The starting design is an 80-residue minibinder set against a PadR N-terminal domain-containing transcription regulator from Gemmatimonadota.

Target sequence: MPRSLGVTSLRILGAIRDGVAYGLDIVAHTGMPSGTVYPTLGRLKRSGLVRAHWEDQRVAEREGRPRRRYYELTPDGSAALSEGVARFRSLAADLAPETGSR

Starting design: MSAIEKLKAFRKDLERVIKELPDMAGDDLEAISAEHAEQMKELASPKFVESRGDPKSPEGVRATFEDYIREVDKEIAKLQ

Co-folded model of the target and the binder:
Amino acid sequence: MPRSLGVTSLRILGAIRDGVAYGLDIVAHTGMPSGTVYPTLGRLKRSGLVRAHWEDQRVAEREGRPRRRYYELTPDGSAALSEGVARFRSLAADLAPETGSR
Amino acid sequence: MSAIEKLKAFRKDLERVIKELPDMAGDDLEAISAEHAEQMKELASPKFVESRGDPKSPEGVRATFEDYIREVDKEIAKLQ
Repeated sequence: MPRSLGVTSLRILGAIRDGVAYGLDIVAHTGMPSGTVYPTLGRLKRSGLVRAHWEDQRVAEREGRPRRRYYELTPDGSAALSEGVARFRSLAADLAPETGSR
Repeated sequence: MSAIEKLKAFRKDLERVIKELPDMAGDDLEAISAEHAEQMKELASPKFVESRGDPKSPEGVRATFEDYIREVDKEIAKLQ
């Protein structure tokens, strides 16, 4: 069982935090293919890191399009994103040239 | 992005998604089907091919996405 999230999951969680809330919008925002984004959303949902809900049918009908499935972070998802970001910041600091006072 | 580049990107995306469909279920499968149908309408709306497959089964979504690929190929050929 992985104990930390990979880059793909963190990018998707970050997009959702920033209000980019449905699959094809996440695809456009991140530049990742939908064949990566949608299965990852499913895994994040099953892991309890995001929750999903359908758009109101009347909104979709008014817009002339199929219902969208919207995602939002759970508290666990927000925590996992923060932890993952912290891990990547730590790695970046380890790899960076020494630049500050000691 | 040009119309041709958008169609080619969508075609490649459909091919990748088809490979992942057996591992998808329920509302996730329905969402990917519905949202790609929307994209198909935007990219090829005057000639949109109606979905033939059950959007709640991976086999049905695959059949629909294969139809989309065939229609996208026709549109690319017209623009080249």

All structures and binding effects described here are computed predictions, not measurements.

The binder meets the target with two helices. On helix 1, D13, R16, V17 and E20 lie along the target's P33, S34, G35 and P39. Helix 2 covers more ground. Its D27, E30 and A31 gather around the target's strand residue W54, while D27 and D28 pair with basic target side chains nearby. Farther along, binder I32, E35, H36 and Q39 face the target's L24 and Y38, and binder A34 and E38 reach the target loop containing R65 and P66. This design is the first reference, and each mutant is built on and compared with the reference current at that point.

## Mutant 1: E20M

Binder E20, on helix 1, rests against the target's G35 and P39. With methionine in its place, predicted affinity is essentially unchanged, and the reference stays. M20 touches the same residues, which suggests that this contact does not depend on a negative charge.

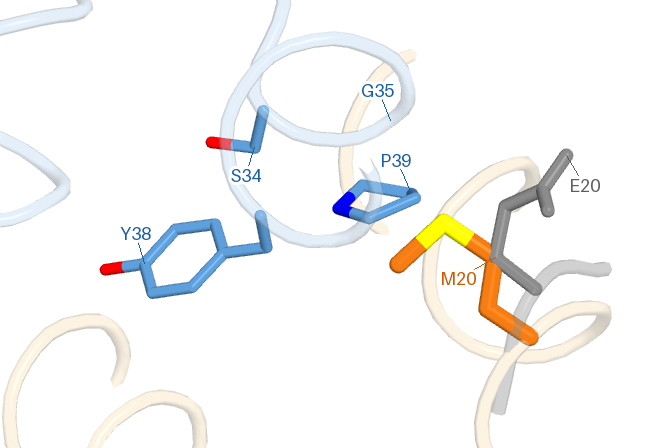
E20M beside target G35 and P39, with the old side chain in gray, the new one in orange and target residues in blue. In every panel, a dashed line is a polar contact in that particular model; the description keeps to bonds found in a majority of the models.

## Mutant 2: D13N and H36I

Both substitutions involve the target's S34. Binder D13 hydrogen-bonds to its side chain and backbone, while binder H36 hydrogen-bonds to it and leans on target Y38. The pair is expected to hurt binding and is dropped. The mutant cannot be placed reliably on the target. Disrupted bonding around S34 is a plausible cause, but the two effects cannot be separated here.

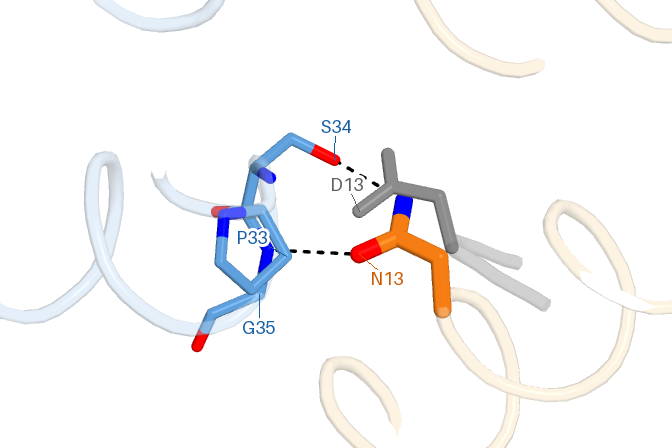
D13N with target P33, S34 and G35.

## Mutant 3: E30G

Glycine replaces binder E30, which lies against the target's W54 from helix 2. The modelled interaction gets much weaker, so E30 is retained. No dependable bound arrangement emerges. Glycine leaves no side chain to cover the tryptophan ring and tends to destabilize helices, and either could contribute.

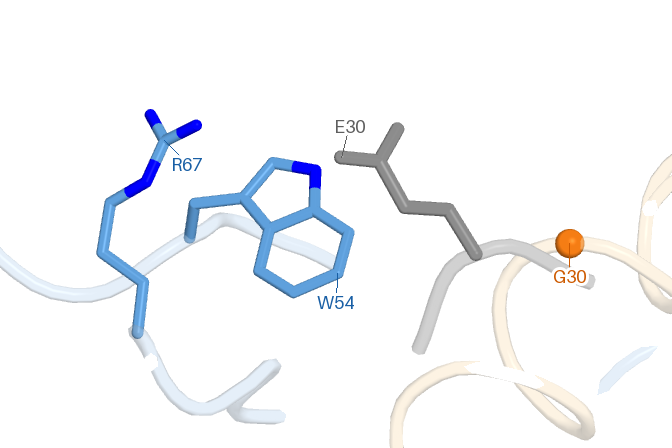
E30G near target W54 and R67.

## Mutant 4: R16G

Binder R16, on helix 1, contacts the target's loop residue P33 and here becomes glycine. Predicted affinity is higher, and this mutant becomes the reference. G16 only grazes target G35, but helix 2 gains contacts: binder E35 with target Y22, and binder H36 with target L24. Removing the long arginine may let the binder settle more snugly.

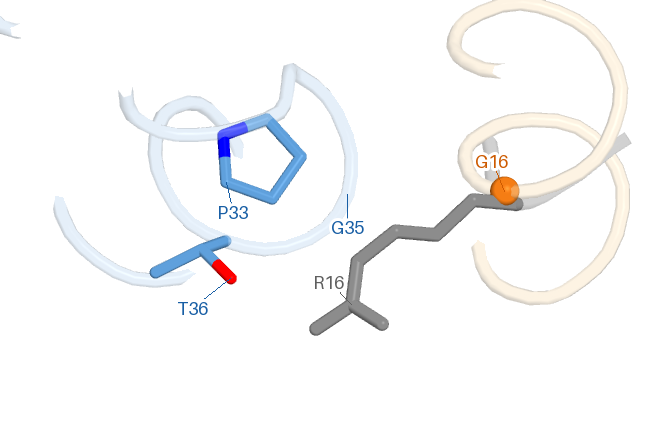
R16G alongside target P33, G35 and T36.

## Mutant 5: H36I

In the new reference, binder H36 sits against the target's L24 and Y38. Changing it to isoleucine weakens the modelled interaction, and histidine stays. I36 gives up those contacts and merely brushes target S34. Elsewhere, binder D13 and E35 gain contacts, while binder E20 leaves target G35 and binder E38 leaves target R65. A short, branched side chain probably cannot fill the space that the flat imidazole ring occupies.

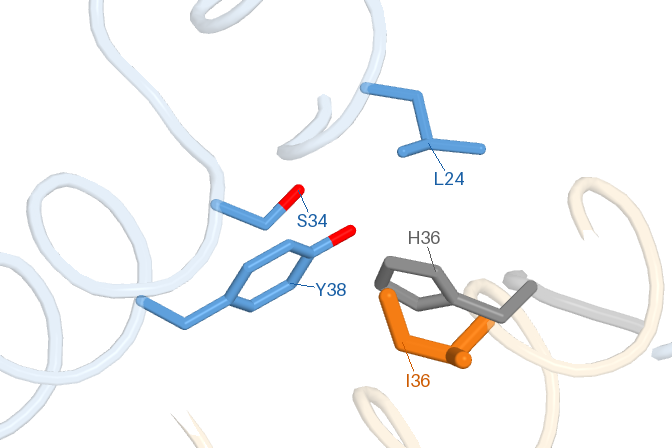
H36I among target L24, S34 and Y38.

## Mutant 6: E35I

Isoleucine replaces binder E35, a helix 2 residue that touches target Y22 and L24 and hydrogen-bonds to target Y38 and the R69 backbone. Predicted affinity is far lower, and the substitution is discarded. The mutant's position on the target is uncertain. Isoleucine can make neither hydrogen bond, so the binder has probably lost an anchor.

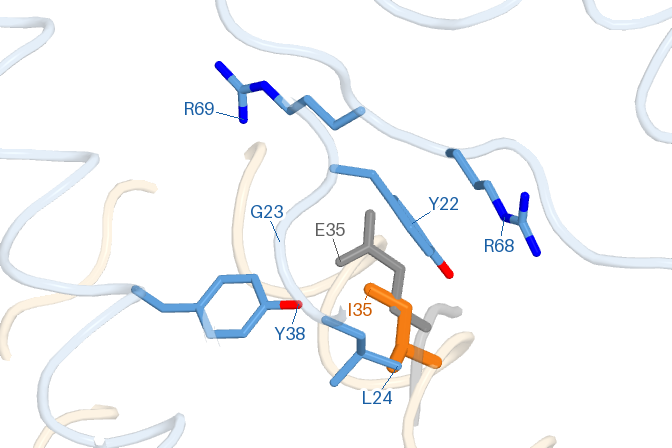
E35I with target Y22, L24, Y38 and R69.

## Mutant 7: A31K

The methyl group of binder A31, on helix 2, tucks against the target's W54 and R69. Lysine here is expected to hurt binding severely and is not adopted. The binder takes up a different pose, with K31 against target L24. The original site likely lacks room for a long side chain, and a positive charge would sit poorly beside the target's arginine.

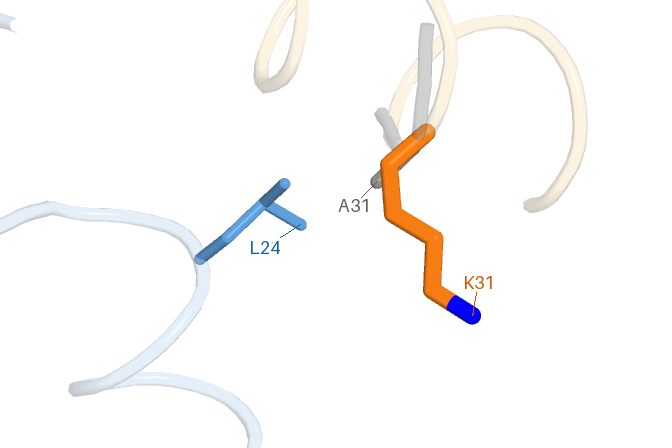
A31K and target L24, with the old binder superimposed on the new pose.

## Mutant 8: E30S and E35V

Two helix 2 glutamates change together: E30, which covers target W54, and E35, which bonds to target Y38 and the R69 backbone. The modelled interaction becomes far weaker, leaving the reference as it is. There is no trustworthy pose from which to read new contacts. Valine, like isoleucine, is branched and nonpolar, so the change at position 35 could be enough, though serine may add a cost of its own.

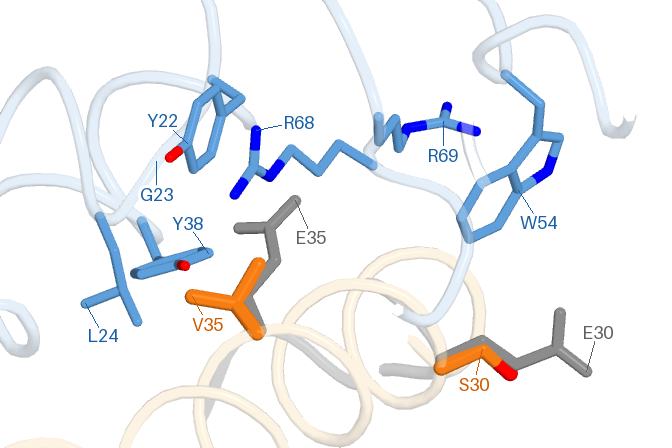
E30S and E35V near target Y38, W54 and R69, with the mutant overlaid on the earlier design's pose.

## Mutant 9: D13A

Alanine removes the carboxylate with which binder D13 holds the side chain and backbone of target S34. Predicted affinity falls sharply, and aspartate is kept. A13 is left with only a glancing contact to S34. The effects reach helix 2, where binder E35 trades its bond to the target's R69 backbone for one to the L24 backbone, and binder H36 loses target L24. The aspartate, well suited to the exposed backbone NH groups at the start of a target helix, seems to help align the whole interface.

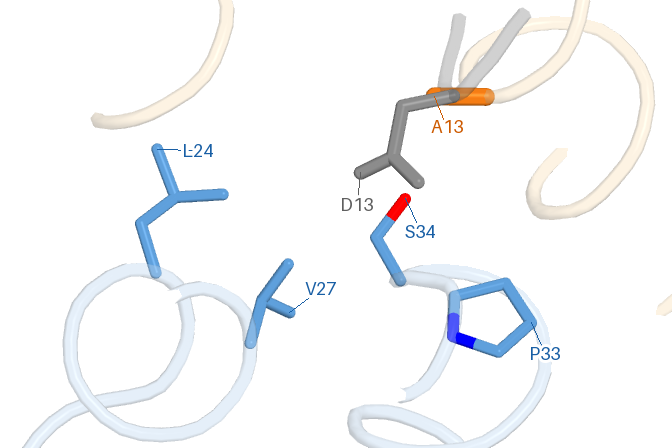
D13A facing target L24, V27, P33 and S34.

## Mutant 10: G16S and E20A

On helix 1, G16 scarcely reaches target G35, and E20 lies over target G35 and P39. With serine and alanine in these respective positions, the modelled interaction gets stronger, and both pass into the new reference. S16 hydrogen-bonds to the target's G35 backbone, and A20 stays against G35. Binder M24 picks up target P39, although binder D27 loses its hydrogen bond to target W54. Small side chains plausibly suit this close approach to the target's backbone, but neither substitution can be credited alone.

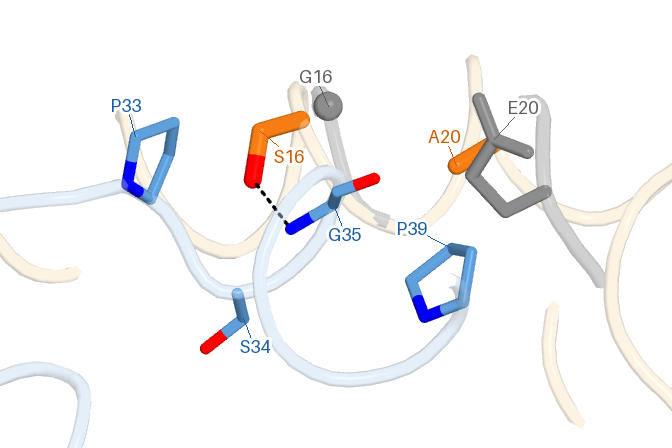
G16S and E20A along target P33, S34, G35 and P39.

## Mutant 11: V17A

Binder V17, on helix 1, presses against target S34. Trimming it to alanine is expected to help, and the mutant takes over as the reference. A17 makes only faint contact with target S34 and G35. Binder A20 now reaches target P39 in place of binder M24, binder D27 regains its hydrogen bond to target W54, and binder K41 bonds to the target's G64 backbone. Less bulk may allow better seating, and alanine also favors a helix more than valine does.

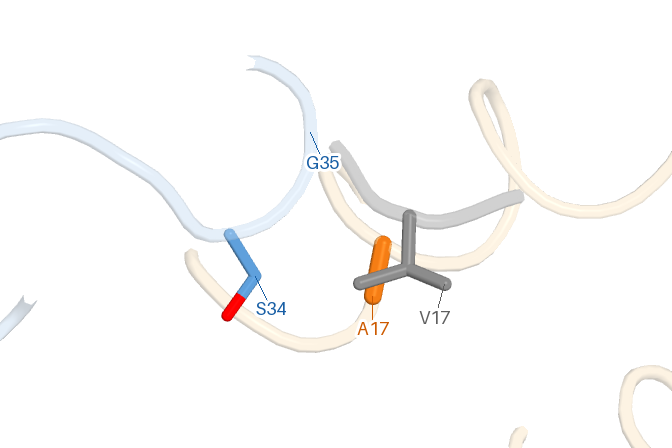
V17A next to target S34 and G35.

## Mutant 12: E38Q

Glutamine neutralizes binder E38, the helix 2 residue lying along target R65 and P66. Predicted affinity stays about level, so the reference keeps glutamate. Q38 preserves both contacts, while binder D28 gains a salt bridge to target R69 and binder K41 loses its bond to target G64. Shape appears to matter more than charge at this position.

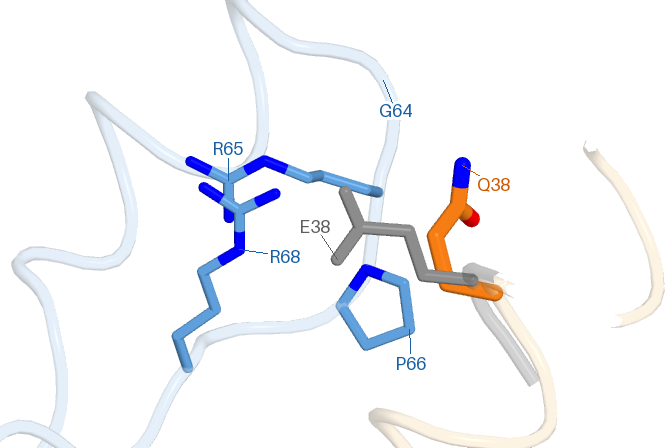
E38Q beside target G64, R65, P66 and R68.

## Mutant 13: A17Q and E35M

Binder A17 sits at the edge of contact with target S34 and G35. Binder E35 now touches target Y22, L24 and R68 and retains its bonds to target Y38 and R69. Substituting glutamine and methionine makes the modelled interaction much weaker, and neither is carried forward. Q17 hydrogen-bonds to target S34, but M35 offers only nonpolar contact with target L24 and Y38, and binder D27 comes away from target W54. Loss of the glutamate's bonds is a likely cause, although renewed bulk at position 17 may share the blame.

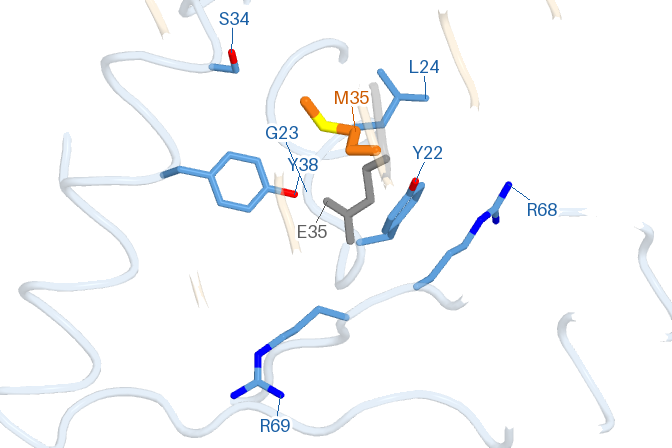
E35M among target Y22, L24, Y38, R68 and R69.

## Mutant 14: D28Y

Early in helix 2, binder D28 forms a salt bridge with target K45. Tyrosine at this position lowers predicted affinity and is set aside. The ring lies against target G42, but the salt bridge is gone, as are the hydrogen bonds from binder D27 to target W54 and from binder K41 to target G64. The added surface apparently does not make up for these polar interactions.

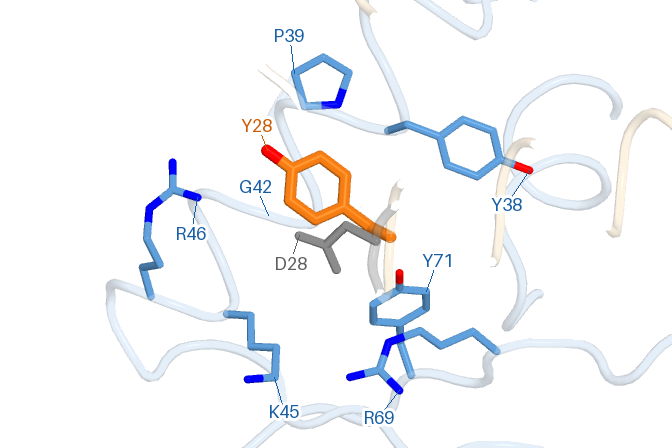
D28Y near target G42, K45, R46 and R69.

## Mutant 15: D13T

Threonine, a small polar residue, replaces binder D13, the hydrogen-bonding partner of target S34. The change is expected to hurt, and the reference stands. T13 skims target L24, V27 and S34 without reproducing those bonds. As with alanine, the likely problem is the missing carboxylate, whose reach and charge a hydroxyl cannot match.

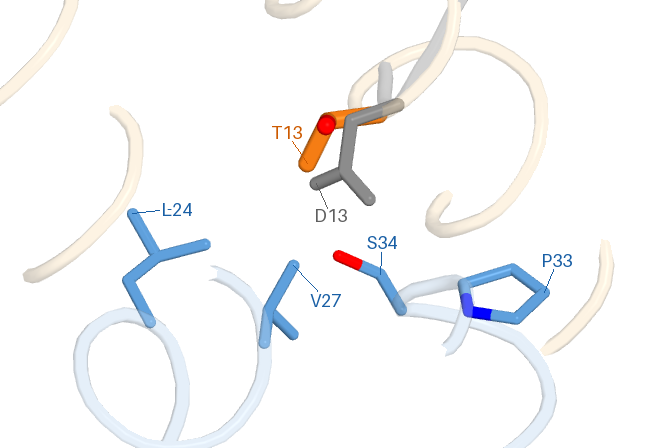
D13T with target L24, V27, P33 and S34.

## Mutant 16: D27M

Binder D27, on helix 2, nestles against target W54 and R69, hydrogen-bonding to the first and forming a salt bridge with the second. With methionine there, the modelled interaction is weaker, so D27 remains. M27 lies against target L41 and G42 instead. Its neighbors rearrange too: binder D28 leaves target K45 for W54, and binder E30 loses W54. The aspartate's polar bonds probably keep this end of the helix in register.

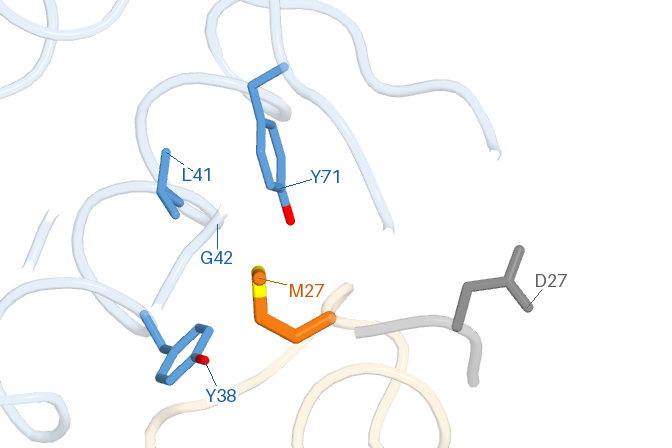
D27M with target Y38, L41, G42 and Y71, the old binder superimposed on the new pose.

## Mutant 17: A20G and E35N

Glycine replaces binder A20, which contacts target G35 and P39, and asparagine replaces binder E35, which links target Y38 and the R69 backbone. Predicted affinity is much lower, and both substitutions are dropped. G20 hardly meets its former partners. N35 still touches target L24 and bonds to target Y38, but it misses the R69 backbone, and binder H36 loses its hold on target L24 and S34. A shorter, neutral side chain may be unable to span the site, though glycine could also loosen helix 1.

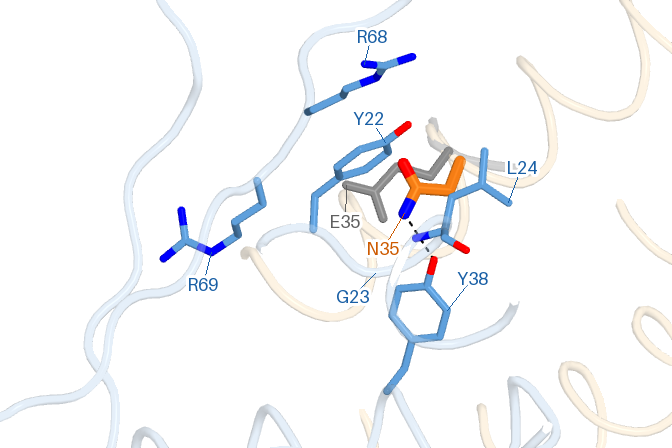
E35N amid target Y22, L24, Y38, R68 and R69.

## Mutant 18: S16L and I32F

Larger hydrophobic residues replace binder S16, which bonds to the target's G35 backbone, and binder I32, which rests on target Y38 from helix 2. Together they are expected to hurt binding greatly, and the reference is unchanged. L16 touches target P33 and lacks the backbone bond. F32 contacts target S34 and Y38, while binder H36 loses target L24 and Y38 and binder E35 loses its bond to target R69. Phenylalanine may crowd the histidine, and leucine may restore the bulk that arginine had at position 16, but their shares are unresolved.

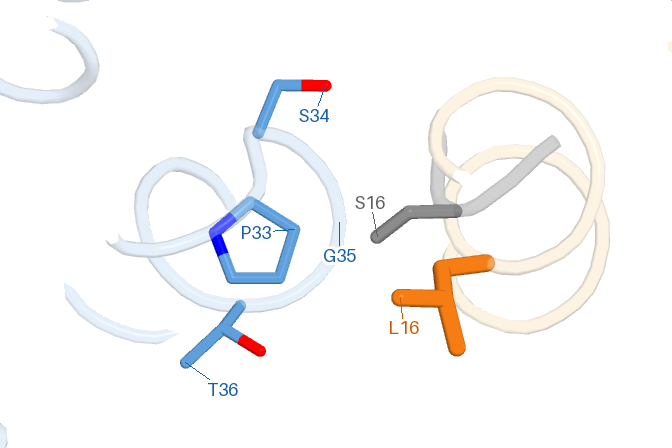
S16L beside target P33, S34, G35 and T36.

## Mutant 19: A31W and E35M

Tryptophan takes the place of binder A31, next to target W54 and R69, while methionine replaces binder E35, the partner of target Y38 and the R69 backbone. The modelled interaction gets far weaker, and neither substitution is kept. The binder has no well-defined placement on the target. Crowding at position 31 and lost hydrogen bonds at position 35 would both fit the earlier mutants, but no contacts are available to confirm either.

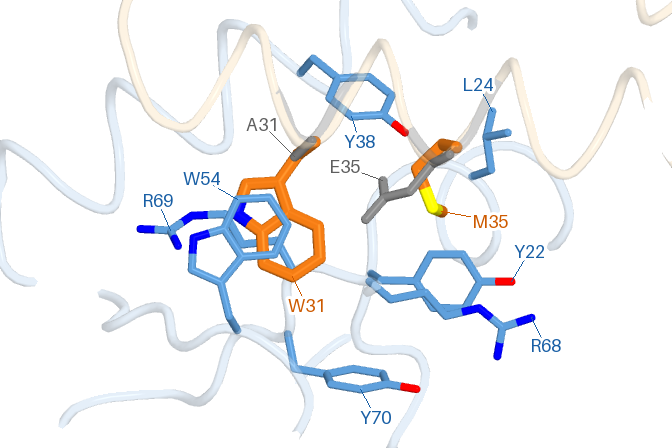
A31W and E35M near target L24, Y38, W54 and R69, with the mutant overlaid on the earlier design's pose.

## The final design and what the target favors

The best design is mutant 11, which differs from the start by R16S, V17A and E20A and has much higher predicted affinity.

Final sequence: MSAIEKLKAFRKDLESAIKALPDMAGDDLEAISAEHAEQMKELASPKFVESRGDPKSPEGVRATFEDYIREVDKEIAKLQ

Its interface is predicted with confidence. All three substitutions shrink side chains on helix 1, and the sequence of helix 2 is untouched.

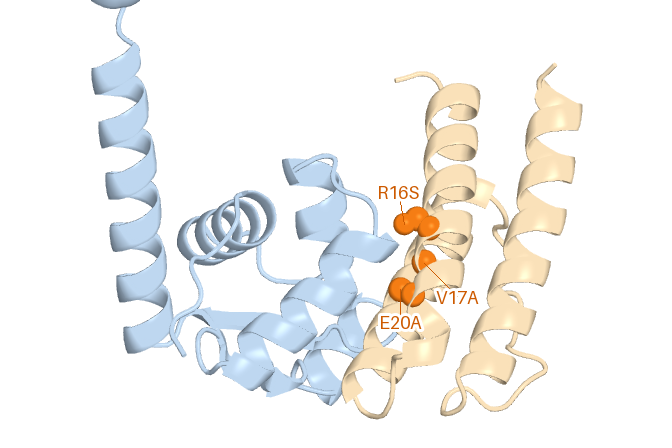
The final complex, with the target in pale blue, the binder in pale orange and the side chains that differ from the start as orange spheres.

The predictions favor a binder anchored by well-placed acidic side chains. Aspartate at position 13 holds target S34, and neither alanine nor threonine stands in for it. Glutamate at position 35 spans target Y38 and the R69 backbone, and every mutant lacking it is predicted to bind much more weakly, though only isoleucine is tested alone. Aspartates at positions 27 and 28 complement the target's W54, R69 and K45, where the larger, uncharged replacements tried are expected to hurt.

Around those anchors, the predictions favor a close fit. Binder position 31 is best left as alanine against target W54 and R69, position 30 needs more than glycine beside W54, and position 36 prefers histidine to isoleucine against target L24 and Y38. Keeping binder I32 is prudent, although the evidence comes from a double mutant. Charge seems dispensable at binder positions 20 and 38.

Opposite the target's S34, G35 and P39, the predictions favor small residues: serine at binder position 16, where it can bond to the target's backbone, and alanine at 17 and 20. They argue against adding bulk where the two proteins approach closely, and against trading an anchoring carboxylate for hydrophobic contact.